# Fitting a nanobody to the loops of RutC

This site on the aminoacrylate peracid reductase RutC posed a mixed chemical problem. It consists mostly of loops, where hydrophobic side chains lie among charges and backbone polar groups, so a binder must cover the greasy parts while compensating polar atoms for the water they lose. All structures and binding outcomes described here were computed, not measured.

Target sequence: MTAPAKLPFSKVRRAGSTVYLAGELGFAADGSIPEGIEAQTRNCLSRIKATLEGEGLTMAHVVSCTCYLTDPKDFAAFNAAYAEFFSDPLPVRTTVQSGLMIDAKLEITVIAQA

Starting nanobody: EVQLLESGGGEVQPGGSLRLSCAASGFSISYYWLSWYRQAPGKQREWVSHIEFFGSTYYAESVKGRFTISRDNAKNTLYLQMSSLRAEDTAVYYCARAFPFEKPKDNVWGQGTLVTVKP

Predicted starting complex, target first:
Amino acid sequence: MTAPAKLPFSKVRRAGSTVYLAGELGFAADGSIPEGIEAQTRNCLSRIKATLEGEGLTMAHVVSCTCYLTDPKDFAAFNAAYAEFFSDPLPVRTTVQSGLMIDAKLEITVIAQA
Amino acid sequence: EVQLLESGGGEVQPGGSLRLSCAASGFSISYYWLSWYRQAPGKQREWVSHIEFFGSTYYAESVKGRFTISRDNAKNTLYLQMSSLRAEDTAVYYCARAFPFEKPKDNVWGQGTLVTVKP
């Protein structure tokens, strides 16, 4: 039957018990991006959560997050929203300021361990 | 040239079903988000559903559970399967091409196909 969309990267890649996710952005269900960093963070992590659930995993399986923010002034608000999605033991995290390929405030990629 | 052509609209009774098609030419649908919108008489165009690159699907609350978006990359065609149709589903239905690196104003739109649900 017809193959799914062919982009030059995977949404999810398993390597043994380790699961790598592509970077995710803060899209709402209708494909729009809300204006605020809190809404974008919640949307982004909710989409990551949904992807993990499709793999039989939960946010508790996340061991590493790499977070790209366009504006360092957003860090505190980002951090508050981010904290809603994790509990002990927490994933390791890198957070850096970076431009993104679209007009959005953050992008997050995660690695999970099954 | 980039084109989208909707078909499959028509008249149905309440509770009926229709399948809309959107044939794309001039580009591969594989690389884009694809959406359905609708515009009822006298109303603004509203979002109905979209399908992302990797196949995730999303629906407006008013159609969730009744409509199914899908695509066939080999035929370069987007679909909307509509069931349990209601009078409020009467509208011109449009497919749209979007890509996350493009702004919403840069969507490519089809001409639309009319769906009429008779009371």

Numbering runs sequentially along each chain and follows no antibody scheme. Initially, the binder's Y31, F53 and F54 gathered around target L7, its W33 lay against target F27, and its E52 and Y58 engaged target R47. A script chose the mutations, applying each set to the best design so far, the parent sequence.

## 1. S30V+K105N

The first candidate, S30V+K105N, ranked better and became the parent sequence. In CDR1, serine had only grazed target A5 and L7, whereas valine settled against A5 and K6. Binder F101 also gained contact with target F9. Position 105, in CDR3, had no stable partner either way, so the added nonpolar surface at 30 seemed the likelier cause, though it was not isolated.

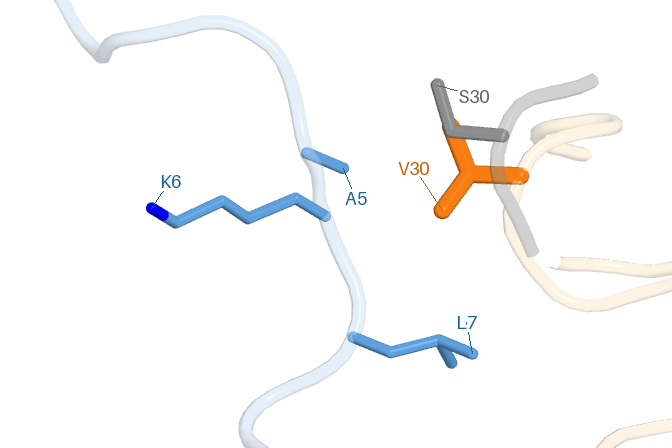
S30V beside target A5, K6 and L7, with the old side chain gray, the new one orange and the target blue. Here and below, any dashes link polar atoms that lie close in one sampled model; the discussion ignores those that don't recur across predictions.

## 2. E52K+Y58F

E52K+Y58F came out far behind in the prediction, and the binder could not be placed reliably. Both CDR2 residues had held target R47, E52 by a salt bridge and Y58 by a hydrogen bond. Lysine would probably repel that arginine, and phenylalanine lacks the bonding hydroxyl.

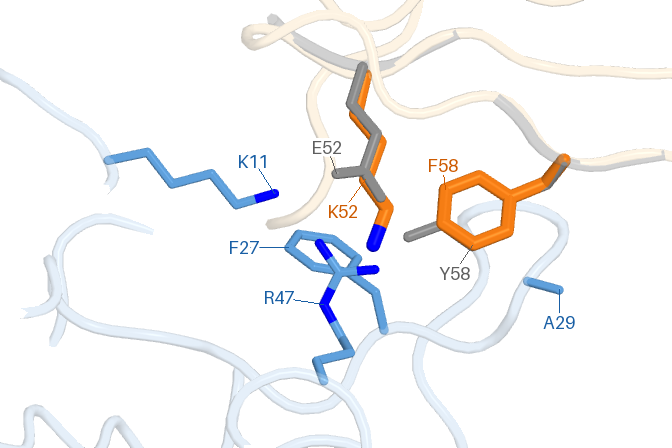
E52K+Y58F laid onto the parent's pose, near target K11, F27, A29 and R47.

## 3. V30S+E102G

V30S+E102G was predicted to diminish binding. The restored serine hydrogen-bonded to the backbone of target A5 but gave up valine's packing. In CDR3, glycine only brushed target M101, where glutamate had rested. Either loss, or a more flexible loop, could have been responsible.

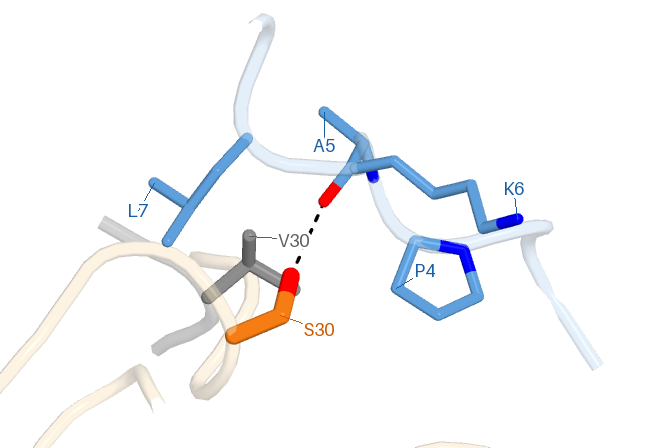
V30S beside target P4, A5, K6 and L7.

## 4. F53L+E102M

With F53L+E102M the ranking was essentially unchanged, and the parent sequence stayed. Leucine kept the CDR2 contact with target L7, suggesting that position 53 did not need a ring. Methionine at 102 let go of target M101, and binder Y31 lost target A5, at no evident net cost.

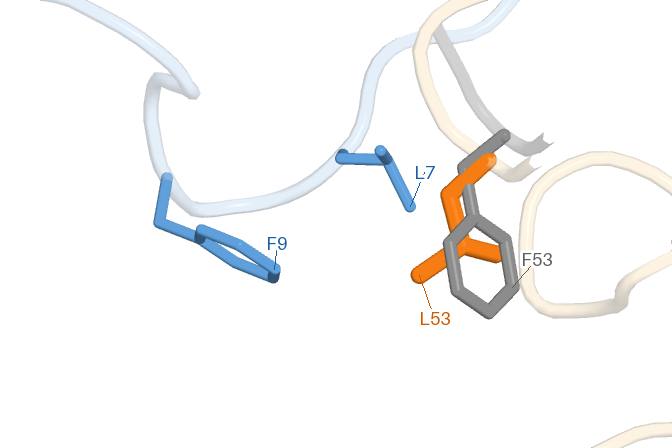
F53L with target L7 and F9.

## 5. Y31W+F54D

Y31W+F54D ranked far worse and gave no trustworthy complex. Binder F54, in CDR2, had stretched across target L7, F9, S10 and K11, while Y31, in CDR1, lay against target A5 and L7. A short, charged aspartate probably suited this largely nonpolar contact poorly, although tryptophan's bulk may also have interfered.

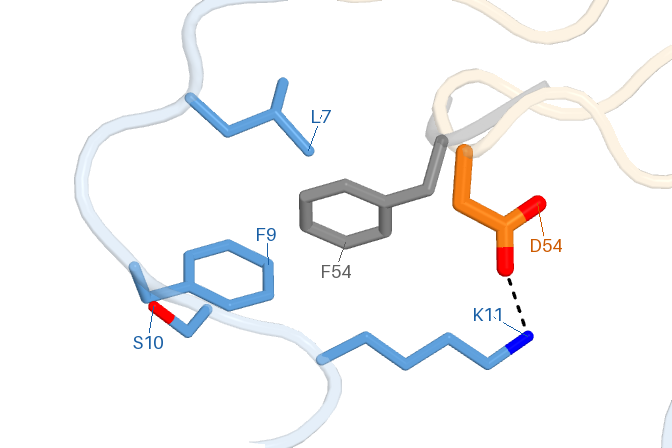
F54D beside target L7, F9, S10 and K11.

## 6. V30G+F101N

The prediction put V30G+F101N far behind, with its docking uncertain. Glycine removed the side chain that had met target A5 and K6. Asparagine replaced a CDR3 ring that had covered target L7, P8 and F9. Together they plausibly stripped too much hydrophobic surface from the grip on the target's N-terminal segment.

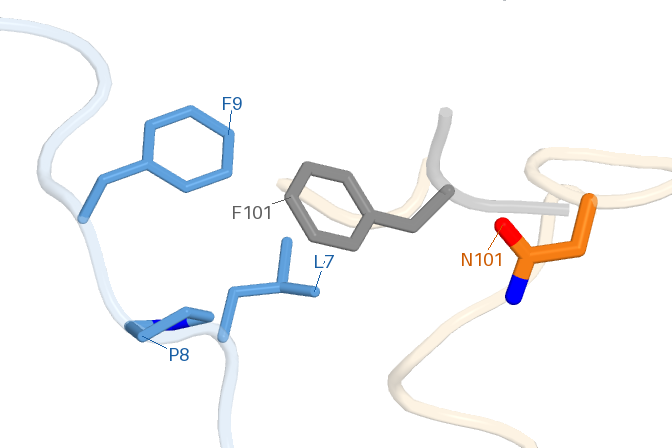
F101N superposed on the parent's pose, with target L7, P8 and F9.

## 7. F54Y

The single mutation F54Y was predicted to bind worse. Tyrosine still lay against target L7, F9 and K11, but no longer against S10. Since only a hydroxyl had been added, this spot apparently had little tolerance for extra polarity or length at the ring's tip.

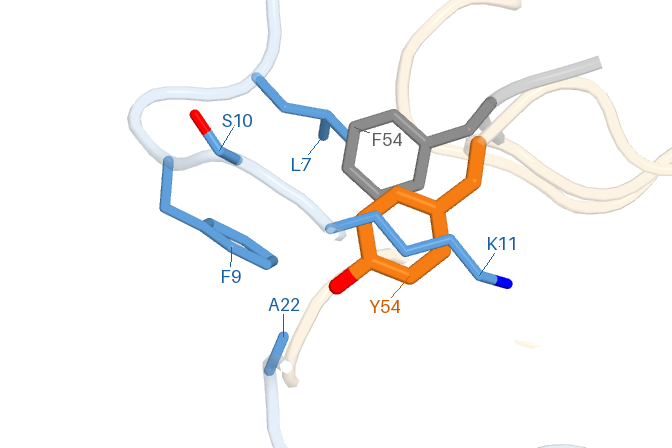
F54Y among target L7, F9, S10, K11 and A22.

## 8. F54Q+K103V

F54Q+K103V ranked far worse, and no dependable binding geometry emerged. Binder K103, in CDR3, had merely skimmed target M101 and I102, so suspicion fell mainly on position 54. A flexible amide would be a poor substitute for a flat, nonpolar ring beside target L7 and F9.

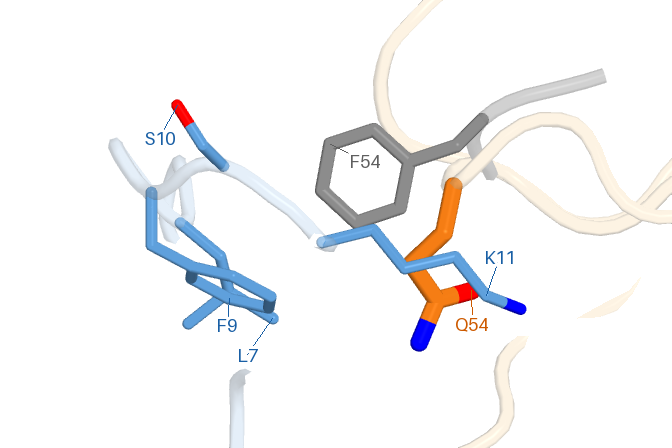
F54Q near target L7, F9, S10 and K11.

## 9. W33L+F101S

W33L+F101S was predicted to diminish binding severely, leaving the binder's position unresolved. In CDR1, W33 had covered target F27 and G31, while binder F101 had covered target L7 through F9. Shrinking both aromatics probably cost too much packing, but their shares could not be separated.

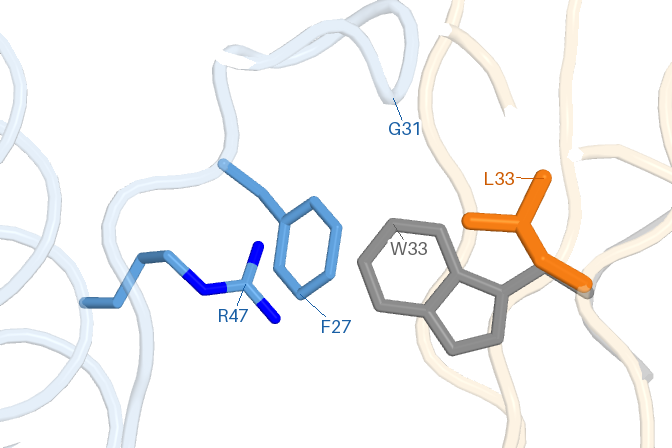
W33L laid onto the parent's pose, beside target F27, G31 and R47.

## 10. W33F+E102S

W33F+E102S came out ahead in the prediction and was carried forward. The smaller ring at 33 kept target F27 but released G31, which binder H50 now contacted. S102 found no lasting partner, and binder F101 lost target F9. Phenylalanine may have let its neighbors fit better, but the contacts did not clearly explain the gain.

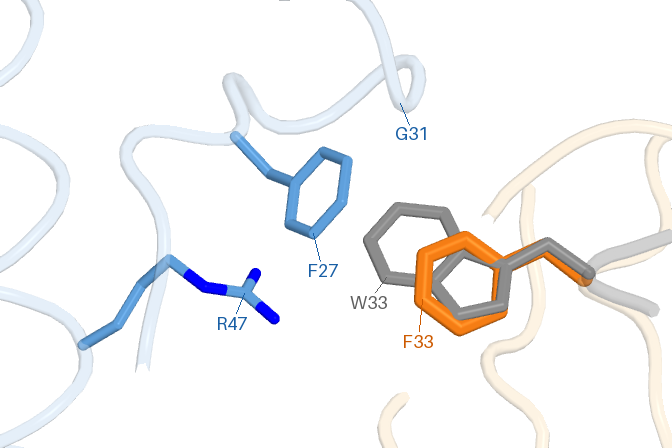
W33F with target F27, G31 and R47.

## 11. Y58A

On its own, Y58A ranked worse. The CDR2 tyrosine had leaned on target A29 and hydrogen-bonded to target R47, whereas alanine scarcely reached A29 and could not make the bond. The side chain evidently contributed, whether through its ring, its hydroxyl or both.

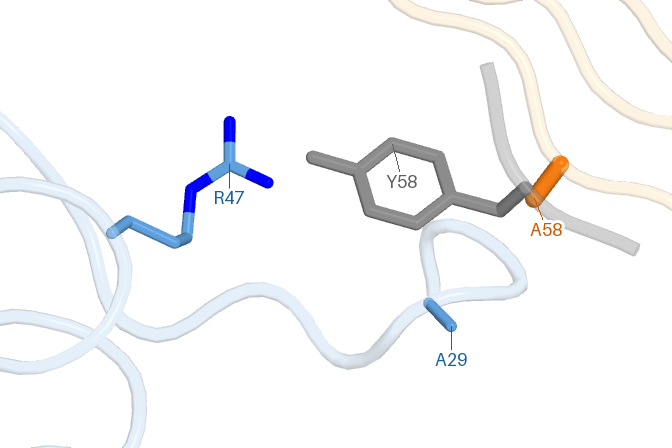
Y58A beside target A29 and R47.

## 12. H50E+E52Y

H50E+E52Y was predicted to bind far worse, with no reliable arrangement of the chains. In CDR2, H50 had rested against target D30 and G31, so glutamate there would bring like charges together. Tyrosine at 52 also removed the charge paired with target R47. Both changes probably spoiled the electrostatic match.

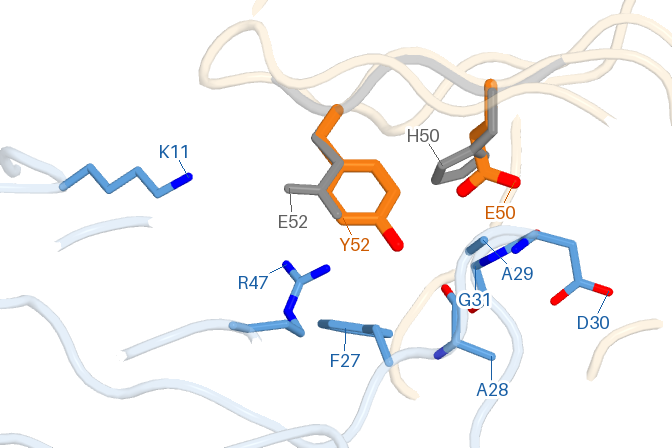
H50E+E52Y placed on the parent's pose, with target K11, F27 through G31, and R47.

## 13. N107L

N107L was predicted to boost binding and entered the parent sequence. Neither residue at this CDR3 position made persistent contact with the target, so the contacts offered no explanation. An effect on the loop's own conformation was one possibility.

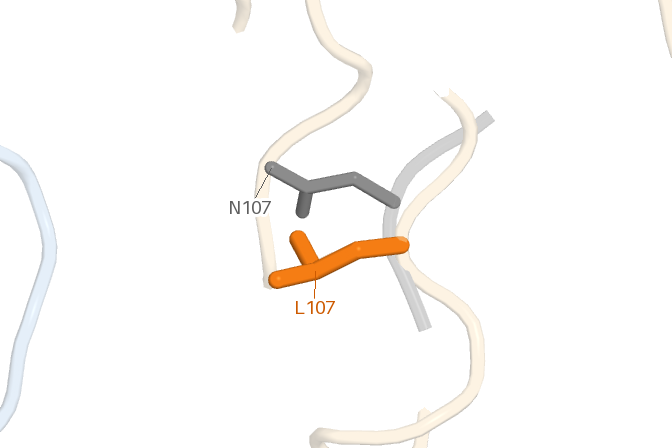
N107L, with no target residue near enough to draw.

## 14. V30A+Y31E

V30A+Y31E fell far behind in the prediction. Valine's packing against target A5 and K6 dwindled to glancing contact with P4 and A5. Glutamate at 31 lost tyrosine's hold on target L7 and only brushed A5. CDR1 seemed to need more nonpolar bulk than this pair supplied.

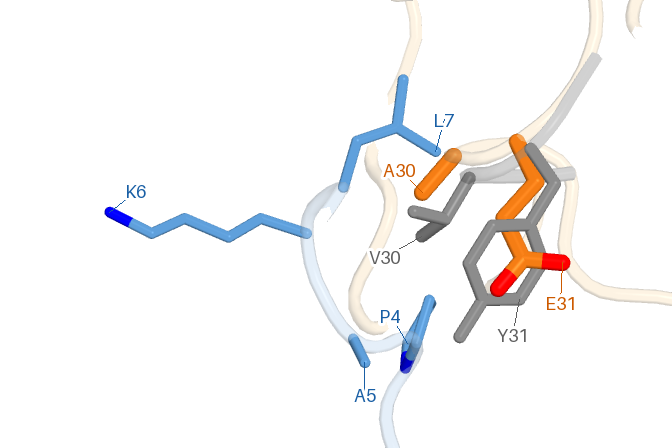
V30A+Y31E along target P4, A5, K6 and L7.

## 15. S56D+A98R

S56D+A98R ranked far better and became the parent sequence. In CDR2, aspartate turned serine's hydrogen bond with target K11 into a salt bridge. In CDR3, where alanine had made no lasting contact, arginine hydrogen-bonded to the backbone of target D30 and lay along G31 and S32.

Packing also spread, with binder V30, Y31 and P100 picking up target L7, P4 and F27, respectively. Charge pairing and longer reach may both have seated the binder more closely, but neither mutation was tested alone.

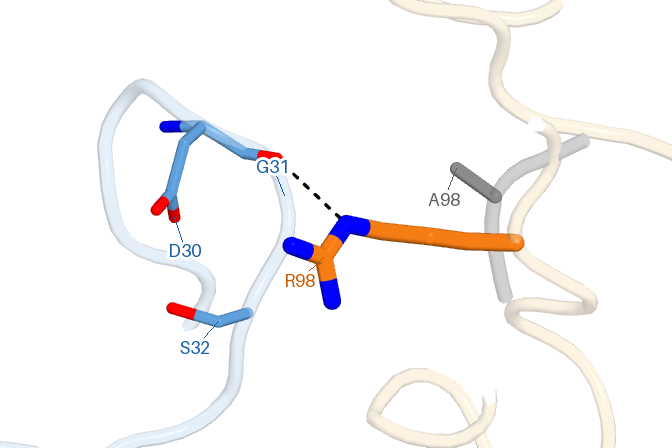
A98R beside target D30, G31 and S32.

## 16. S102W+P104Y

S102W+P104Y came out behind in the prediction. In the parent's CDR3, S102 now shared a backbone hydrogen bond with target D103, and P104 nestled among target F27, I33 and I102. Tryptophan only grazed D103, tyrosine held no stable contact, and binder N105 lost target S32 and I33. The added bulk, or the loss of proline's rigidity, probably reshaped the loop.

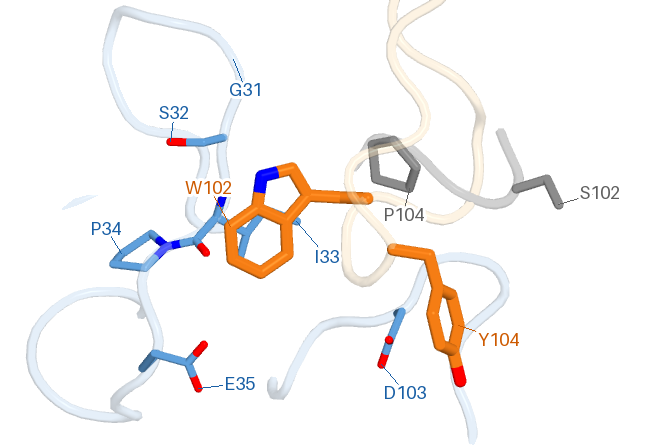
S102W+P104Y, with the old binder laid onto the new pose, near target G31 through E35 and D103.

## 17. R98K+P100L

R98K+P100L ranked worse and was not kept. Lysine bonded to the backbone of target G31 instead of D30, without arginine's packing. Leucine kept target F27 and added I102, but binder H50 lost its bond to the backbone of target D30, and binder F101 left target L7 and F9. The pair appeared to disturb the surrounding fit.

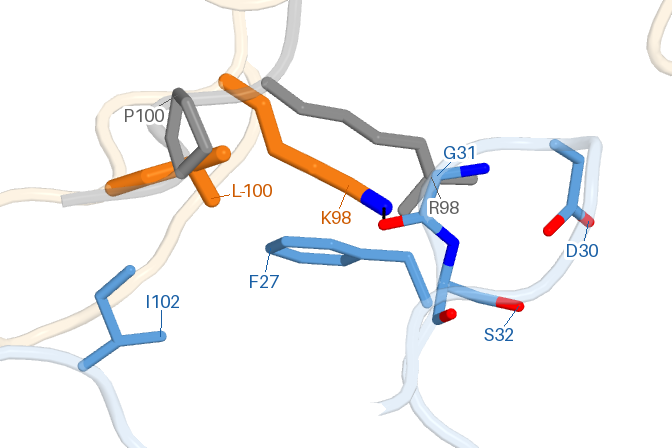
R98K+P100L with target F27, D30, G31, S32 and I102.

## What the predictions favored

Candidate 15 was the best overall and ranked far better than the start, with a confidently modelled interface. It carried S30V+W33F+S56D+A98R+E102S+K105N+N107L.

Final nanobody: EVQLLESGGGEVQPGGSLRLSCAASGFSIVYYFLSWYRQAPGKQREWVSHIEFFGDTYYAESVKGRFTISRDNAKNTLYLQMSSLRAEDTAVYYCARRFPFSKPNDLVWGQGTLVTVKP

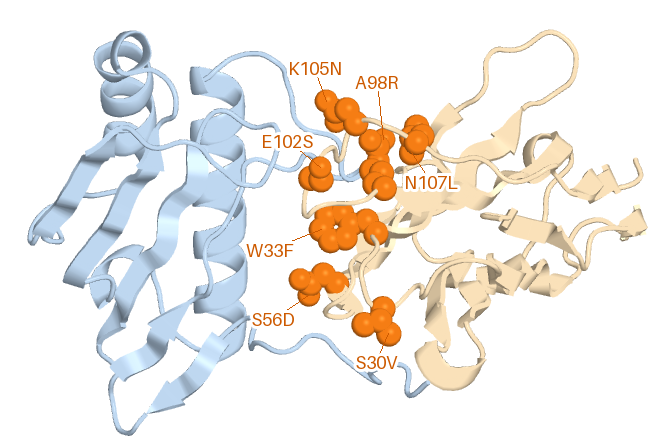
The final complex, with the target pale blue, the binder pale orange and side chains that differ from the start as orange spheres.

Along the target's N-terminal segment, the predictions favored hydrophobic cover from binder V30, Y31, F54 and F101, with phenylalanine or apparently leucine at 53. The evidence was clearest for F54, where even an added hydroxyl was penalized. Around target F27, they favored phenylalanine at binder position 33 and a CDR3 that retained P100, P104 and a small residue at 102. Leucine at 107 helped without any steady contact.

The favored polar contacts were specific: acids at binder positions 52 and 56 facing target R47 and K11, tyrosine at 58 also bonding to R47, and binder H50 and R98 reaching the backbone of target D30. The changes to avoid, mostly inferred from paired mutations, were like charges opposite target R47 or D30, small or polar replacements for the contacting aromatics, and bulky substitutions in the closely fitted part of CDR3.